Reading a minibinder interface on a DUF7344 domain, side chain by side chain

A phenylalanine projected from one of the target's helices, with a proline, leucines and a tyrosine nearby and charged residues around the edge. The target was a DUF7344 domain-containing protein, and the binder was an 80-residue design with two helices. All structures and binding changes described here were predicted by computation, not measured.

Target sequence: MNSDTTNAEQGSGDGSLPPNEIFDLLLNRRRRHALYFLSRRVGAVSIEELADGIAHREGTKRPDDRERISTGLHHIHLPKLVEAKVVTYDPATERVERLPACERLDPYLELAETDDLVHSPCPK

Starting binder: SSLDDAASELERLEREFERNLREDFRDAFEKAKEEIRRASDDDEDDLDEELRRLERLADRLFAPLVEIYRKAIRAAARRR

A model of the two together, with the target as the first chain:
Amino acid sequence: MNSDTTNAEQGSGDGSLPPNEIFDLLLNRRRRHALYFLSRRVGAVSIEELADGIAHREGTKRPDDRERISTGLHHIHLPKLVEAKVVTYDPATERVERLPACERLDPYLELAETDDLVHSPCPK
Amino acid sequence: SSLDDAASELERLEREFERNLREDFRDAFEKAKEEIRRASDDDEDDLDEELRRLERLADRLFAPLVEIYRKAIRAAARRR
């Protein structure tokens, strides 16, 4: 049986996130905050719950800010996260859920969260 | 010898991968900085703080992500 596994080394998409995609996903504050929120939840959440959670973490409750967050989620951040296969988005229910592949982000997300917490307002 | 040729080719490939990886990281980092500047309004102190936070995060992420590539290259070199 002839095996051409040497060619598979370069082009085999093993379903994992390449390091440059991890880097790009985590450099945006809104994407990090979305991922923090999802990591603390079991099951799917509505996009509105996600937008509210991000707005709360950023320390603003103005309606315009929440709408801007929701718009960015719809048009920029969720498409990137879905394309990377770390979340699912169901447009019929407008709900978002972590996929198992998102666990590959967890070590790097923990690094980022430590820095984010130091610079965040402390809870009372 | 063909073993020496294979080792030289792997070293060349390693340098090429590392350069391409650094270029991809730099492009992503510059794009993220541009996003922060575009979102920034009037407060230069907030802008500077956000840019410093981004730089620290990028530095903290860089080494472990580069190591993933280095391990893959070393594994390929062991198959010579």
């Amino acid at each position: 049986m002839n095996s051409d596994t040497t060619n598979a080394e370069q082009g085999s998409g093993d379903g994992s996130l390449p390091p440059n995609e991890i880097f790009d996903l985590l450099l945006n504050r809104r994407r990090r905050h979305a991922l923090y929120f999802l990591s603390r939840r079991v099951g799917a959440v509505s996009i509105e719950e996600l937008a509210d959670g991000i707005a709360h973490r950023e320390g603003t409750k103005r309606p315009d800010d929440r709408e801007r967050i929701s718009t960015g989620l719809h048009h920029i951040h969720l498409p990137k996260l879905v394309e990377a296969k770390v979340v699912t988005y169901d447009p019929a229910t407008e709900r978002v859920e972590r996929l198992p592949a998102c666990e590959r982000l967890d070590p790097y997300l923990e690094l980022a969260e430590t820095d984010d917490l130091v610079h965040s307002p402390c809870p009372k | 010898s063909s073993l020496d040729d294979a080792a030289s080719e792997l070293e060349r490939l390693e340098r090429e991968f590392e350069r391409n990886l650094r270029e991809d990281f730099r492009d992503a980092f510059e794009k993220a900085k541009e996003e922060i500047r575009r979102a920034s309004d009037d407060d230069e102190d907030d802008l500077d703080e956000e840019l410093r936070r981004l730089e620290r995060l990028a530095d903290r992420l860089f080494a472990p992500l580069v190591e993933i590539y280095r391990k893959a290259i070393r594994a390929a070199a062991r198959r010579r």

That phenylalanine, target F23, was surrounded at the start by F25 and A28 from the binder's first helix and A58, L61 and L65 from its second. Each mutant was built on, and compared with, the best design so far, called the parent.

With L61Y and Y69L, the binder's predicted grip loosened sharply. L61 had rested against target F23 and Y108, and Y69 against target P19. The mutant had no reliable pose, so its contacts were unknown. Tyrosine's bulk and hydroxyl may have suited that greasy pocket poorly, though Y69L could also have been responsible.

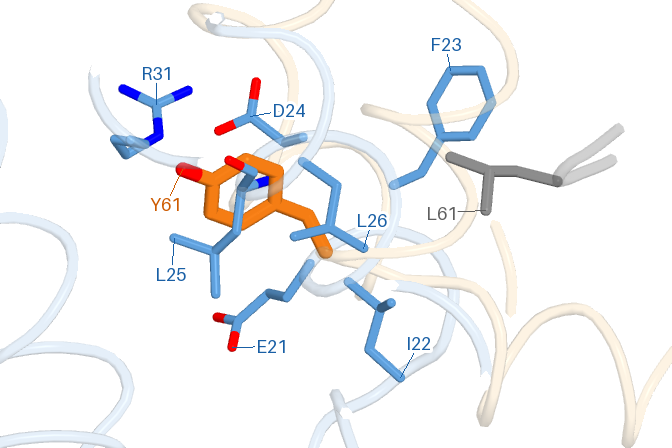
L61Y overlaid on the parent's pose near target I22, F23 and L26, with the old side chain gray, the new one orange and target residues blue. In every panel, a dashed line is a polar contact in that particular model; the text follows the consensus of the predictions, so the two can differ.

For E35L with L65V, modelled binding deteriorated greatly. E35 had hydrogen-bonded to target N28, and L65 had nestled among target P19, I22, F23 and Y108. No dependable complex emerged. A leucine side chain cannot make that hydrogen bond, and valine is shorter than leucine and less comfortable in a helix, so either could have mattered.

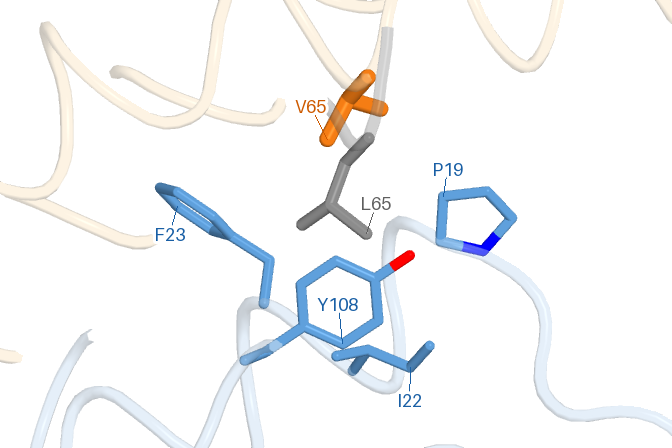
L65V overlaid on the parent's pose, with target P19, I22, F23 and Y108.

Carrying D24Q and L61Y, the binder was predicted to be severely impaired. Binder D24 had only grazed target N20, whereas L61 lay against target F23 and Y108. Placement was again uncertain. Two losses sharing L61Y cast suspicion on the tyrosine, although it was never tested alone.

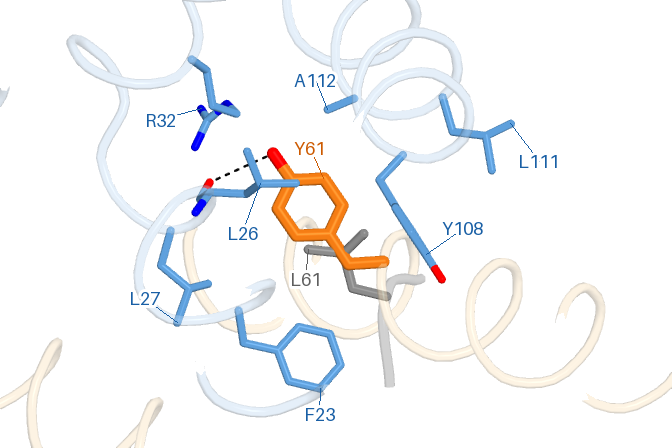
L61Y among target F23, L26, L27 and Y108.

The computed call on R53Q with L61A was much weaker binding. R53 had leaned on target H119, and the mutant could not be placed with confidence. Alanine would probably leave a gap where L61 had met target F23 and Y108, suggesting a position sensitive to size in both directions, though R53Q might have contributed.

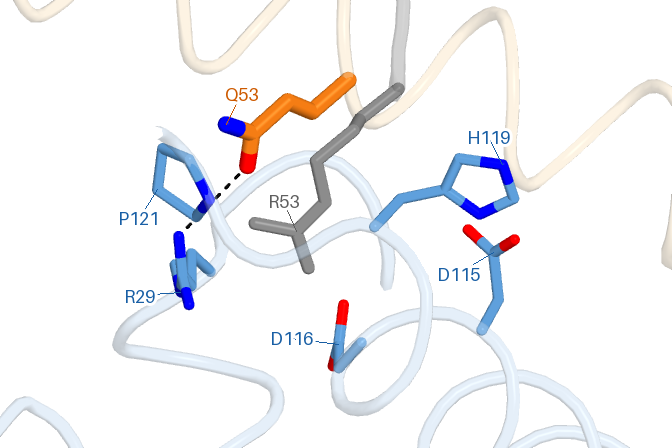
R53Q near target D115, H119 and P121.

In the model, A28F and L65M appeared to leave the binder far worse at binding. Both positions had touched target F23, and no trustworthy pose remained. A ring replacing the small A28 may have crowded that residue, while flexible methionine may have filled the L65 pocket less neatly.

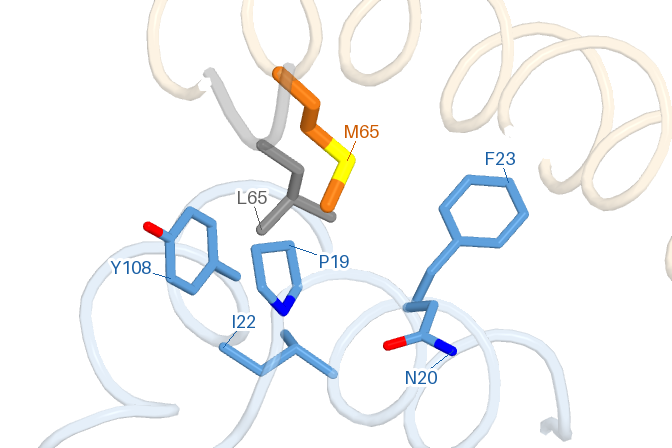
L65M overlaid on the parent's pose, with target P19, I22, F23 and Y108.

The takeaway for A32F with P64A was a steep fall in predicted binding. Binder A32 had sat against target L27, and P64 against target Y108. The new arrangement was unresolved. Alanine normally suits a helix better than proline, so crowding by the phenylalanine was a plausible, unproven cause.

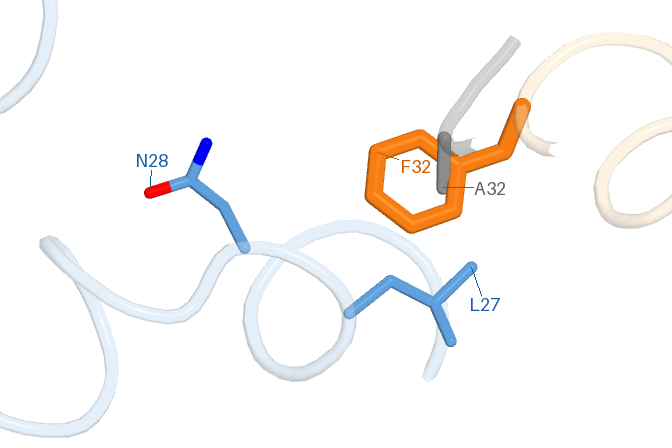
A32F beside target L27 and N28.

With F25L and R79I, the modelled grip loosened. F25 had covered target P19, N20 and F23, and leucine kept the latter two but lost P19. Position 79 made no lasting contact with either side chain. Reduced coverage may have cost something in this parent, but the substitutions were not separated. The starting design remained the parent.

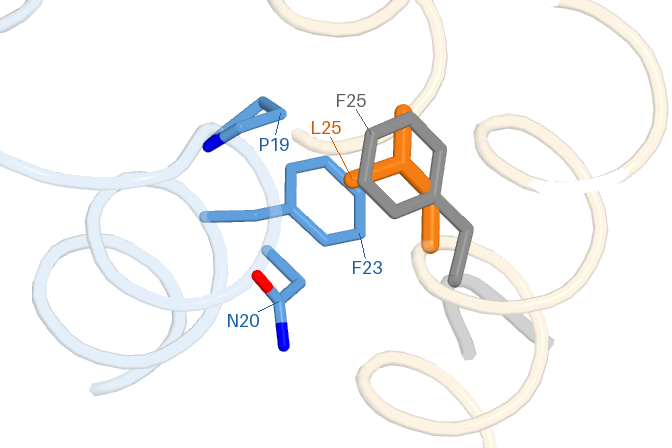
F25L with target P19, N20 and F23.

For D43S with P64L, predicted binding improved. Position 43, in the binder's loop, stayed clear of the target. P64 had touched only target Y108, whereas leucine also reached P107 and L111. Broader hydrophobic coverage and a more regular helix were likely explanations, though D43S could have helped indirectly.

Other contacts shifted too. Binder L21 and F62 met target F23, A58 moved from target F23 to L27, F25 left target N20, and E50 lost its salt bridge to target R29. Both substitutions were carried forward.

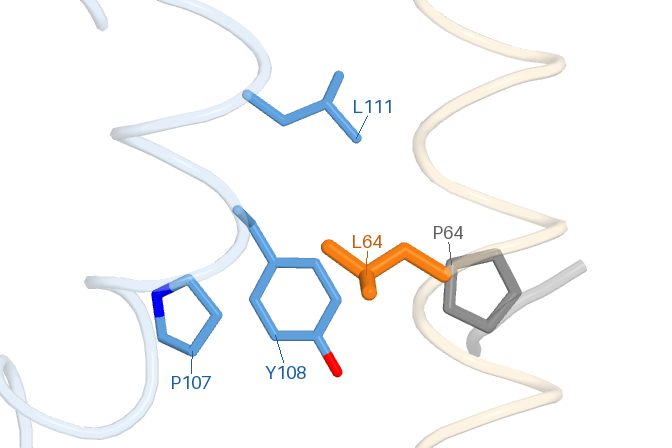
P64L with target P107, Y108 and L111.

Carrying L13R and A72R, the binder was essentially unchanged in computed binding. Neither position held a steady contact before or after, so the added charges apparently found no partner. Neither substitution was kept.

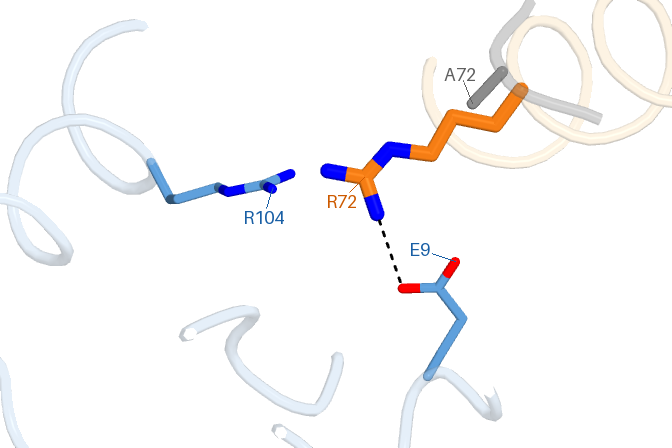
A72R with target E9 and R104.

The prediction for F25K with I68R was much stronger binding. Lysine still lay against target F23, as F25 had in this parent, presumably using the hydrocarbon part of its side chain. I68 had touched target Y108, while arginine lay along both P107 and Y108 and hydrogen-bonded to Y108. A long stem with a polar tip seemed to suit this spot, although the gain belonged to the pair.

Binder D24 also gained contact with target F23, and salt bridges formed from binder E35 to target R31 and from binder E50 to target R29. This mutant became the parent.

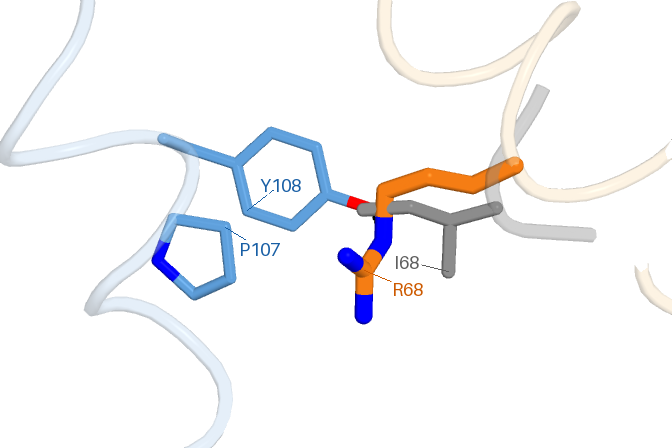
I68R with target P107 and Y108.

In the model, K71R and A72R left the binder about as good as before. Position 71 stayed out of contact, and R72 merely brushed target D14 and S16, apparently too lightly to matter. The parent was retained.

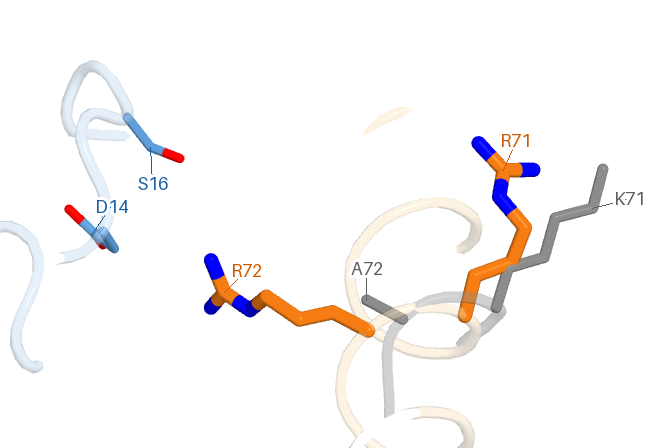
A72R and K71R with target D14 and S16.

The upshot of E50Q with R68W was poorer predicted binding. Neutral glutamine lost the salt bridge from E50 to target R29. Tryptophan hardly reached target Y108, giving up arginine's hydrogen bond and its contact with target P107, and the bridge from binder E35 to target R31 also vanished. Either substitution could explain the decline, and a larger ring had brought no extra packing. Both were dropped.

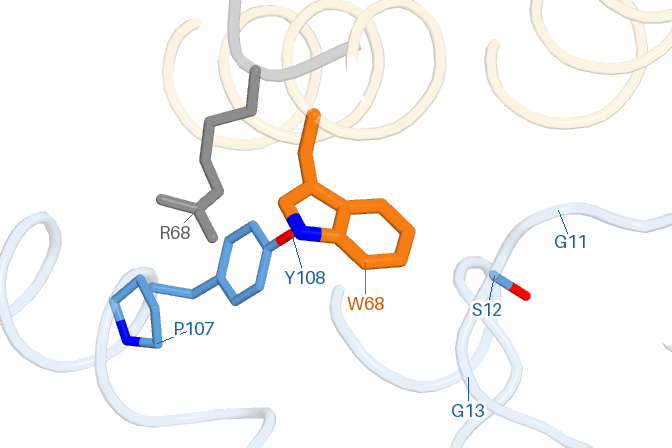
R68W with target P107 and Y108, and G11, S12 and G13 also drawn.

With D4E and K71R, the predicted grip neither tightened nor loosened appreciably. Both substitutions preserved charge at positions without steady target contact, which fitted the lack of effect. The parent stayed as it was.

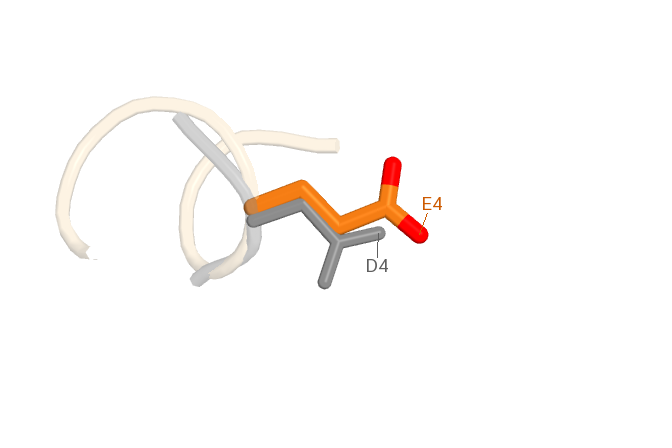
D4E with the old binder overlaid on the new pose and no target residue close enough to draw.

For E35Q with L61N, computed binding deteriorated drastically. In this parent, E35 had hydrogen-bonded to target N28 and formed salt bridges with target R31 and K80, while L61 had pressed against target F23, L26 and Y108. No credible pose was found. Glutamine removed a charge, and asparagine put a polar amide at a hydrophobic position, so both were plausible liabilities.

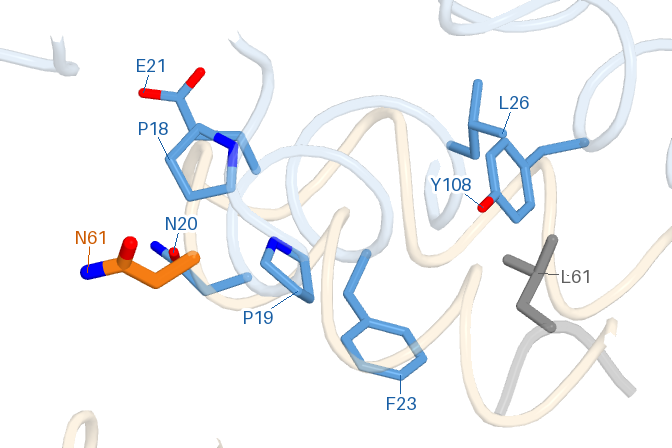
L61N overlaid on the parent's pose near target F23, L26 and Y108.

Carrying L21A and A72R, the binder was improved in predicted binding. L21 had touched target P19 and F23, and alanine kept only P19. R72 just skimmed target S16, where A72 had made no steady contact. Binder D24 gained a hydrogen bond to the backbone of target N20, while E35 lost its bond to target N28. Since A72R had appeared in two neutral mutants, L21A was the likelier contributor, perhaps by letting the first helix settle closer. Both were carried forward.

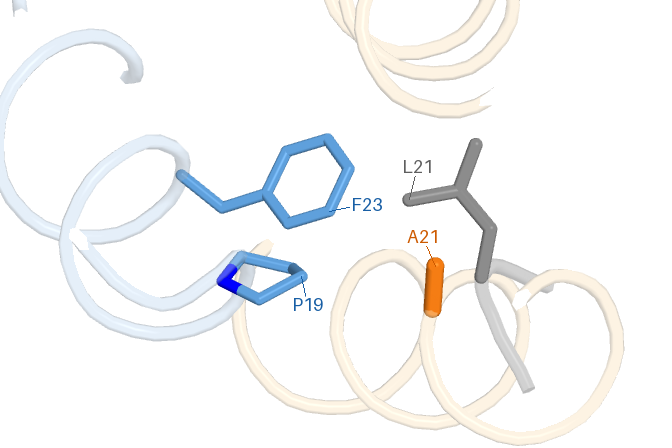
L21A with target P19 and F23.

The modelled call on R19A with A63E was little or no change. Neither binder position engaged the target steadily before or after, and the shift toward negative charge made no evident difference. These substitutions were not kept.

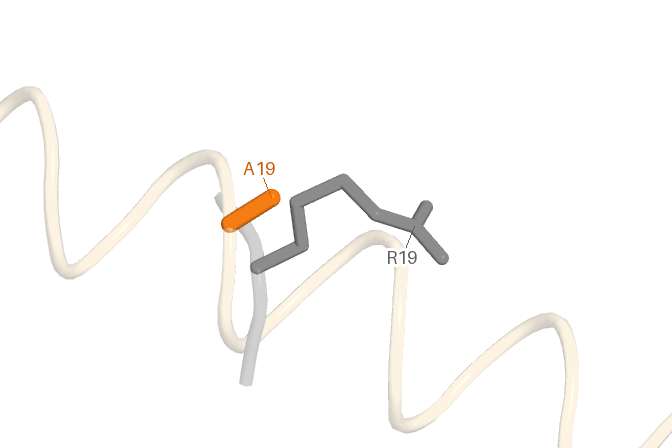
R19A, with no target residue close enough to draw.

The best design overall carried L21A, F25K, D43S, P64L, I68R and A72R. It was predicted to bind far better than the starting design, with a confidently modelled interface.

Final binder: SSLDDAASELERLEREFERNAREDKRDAFEKAKEEIRRASDDSEDDLDEELRRLERLADRLFALLVERYRKRIRAAARRR

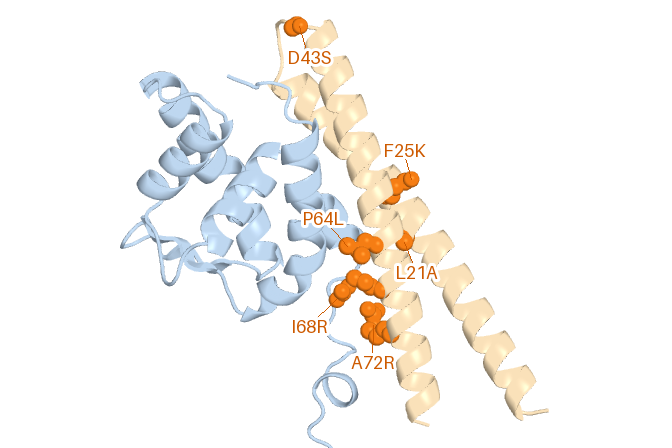
The final complex, with the target pale blue, the binder pale orange and side chains differing from the start as orange spheres.

The predictions favored a closely fitted hydrophobic center, though substitutions always came in pairs, so each preference remains an inference. Binder L61 and L65 carried that center against target F23 and Y108, supported by F62 on target F23 and by L54, L57 and A58 on target L27. Leucine was favored at binder position 64, spanning target P107, Y108 and L111. On the first helix, alanines at 21, 28 and 32 suited the approach to target P19, F23 and L27, respectively.

At the rim, the predictions favored side chains that combined packing with polar chemistry. Binder R68 lay along target P107 and hydrogen-bonded to Y108, K25 rested on target F23, and D24 bonded to the backbone of target N20. Binder R53 bonded to the backbone of target H119, and the best design had salt bridges from E50 to target R29 and from R60 to target D115.

The changes to avoid, by these predictions, were replacing L61 or L65 with the larger, smaller or more polar residues tried, putting aromatic bulk at binder positions 28, 32 or 68, and perhaps neutralizing E35 or E50. Substitutions confined to positions away from the interface offered no predicted gain.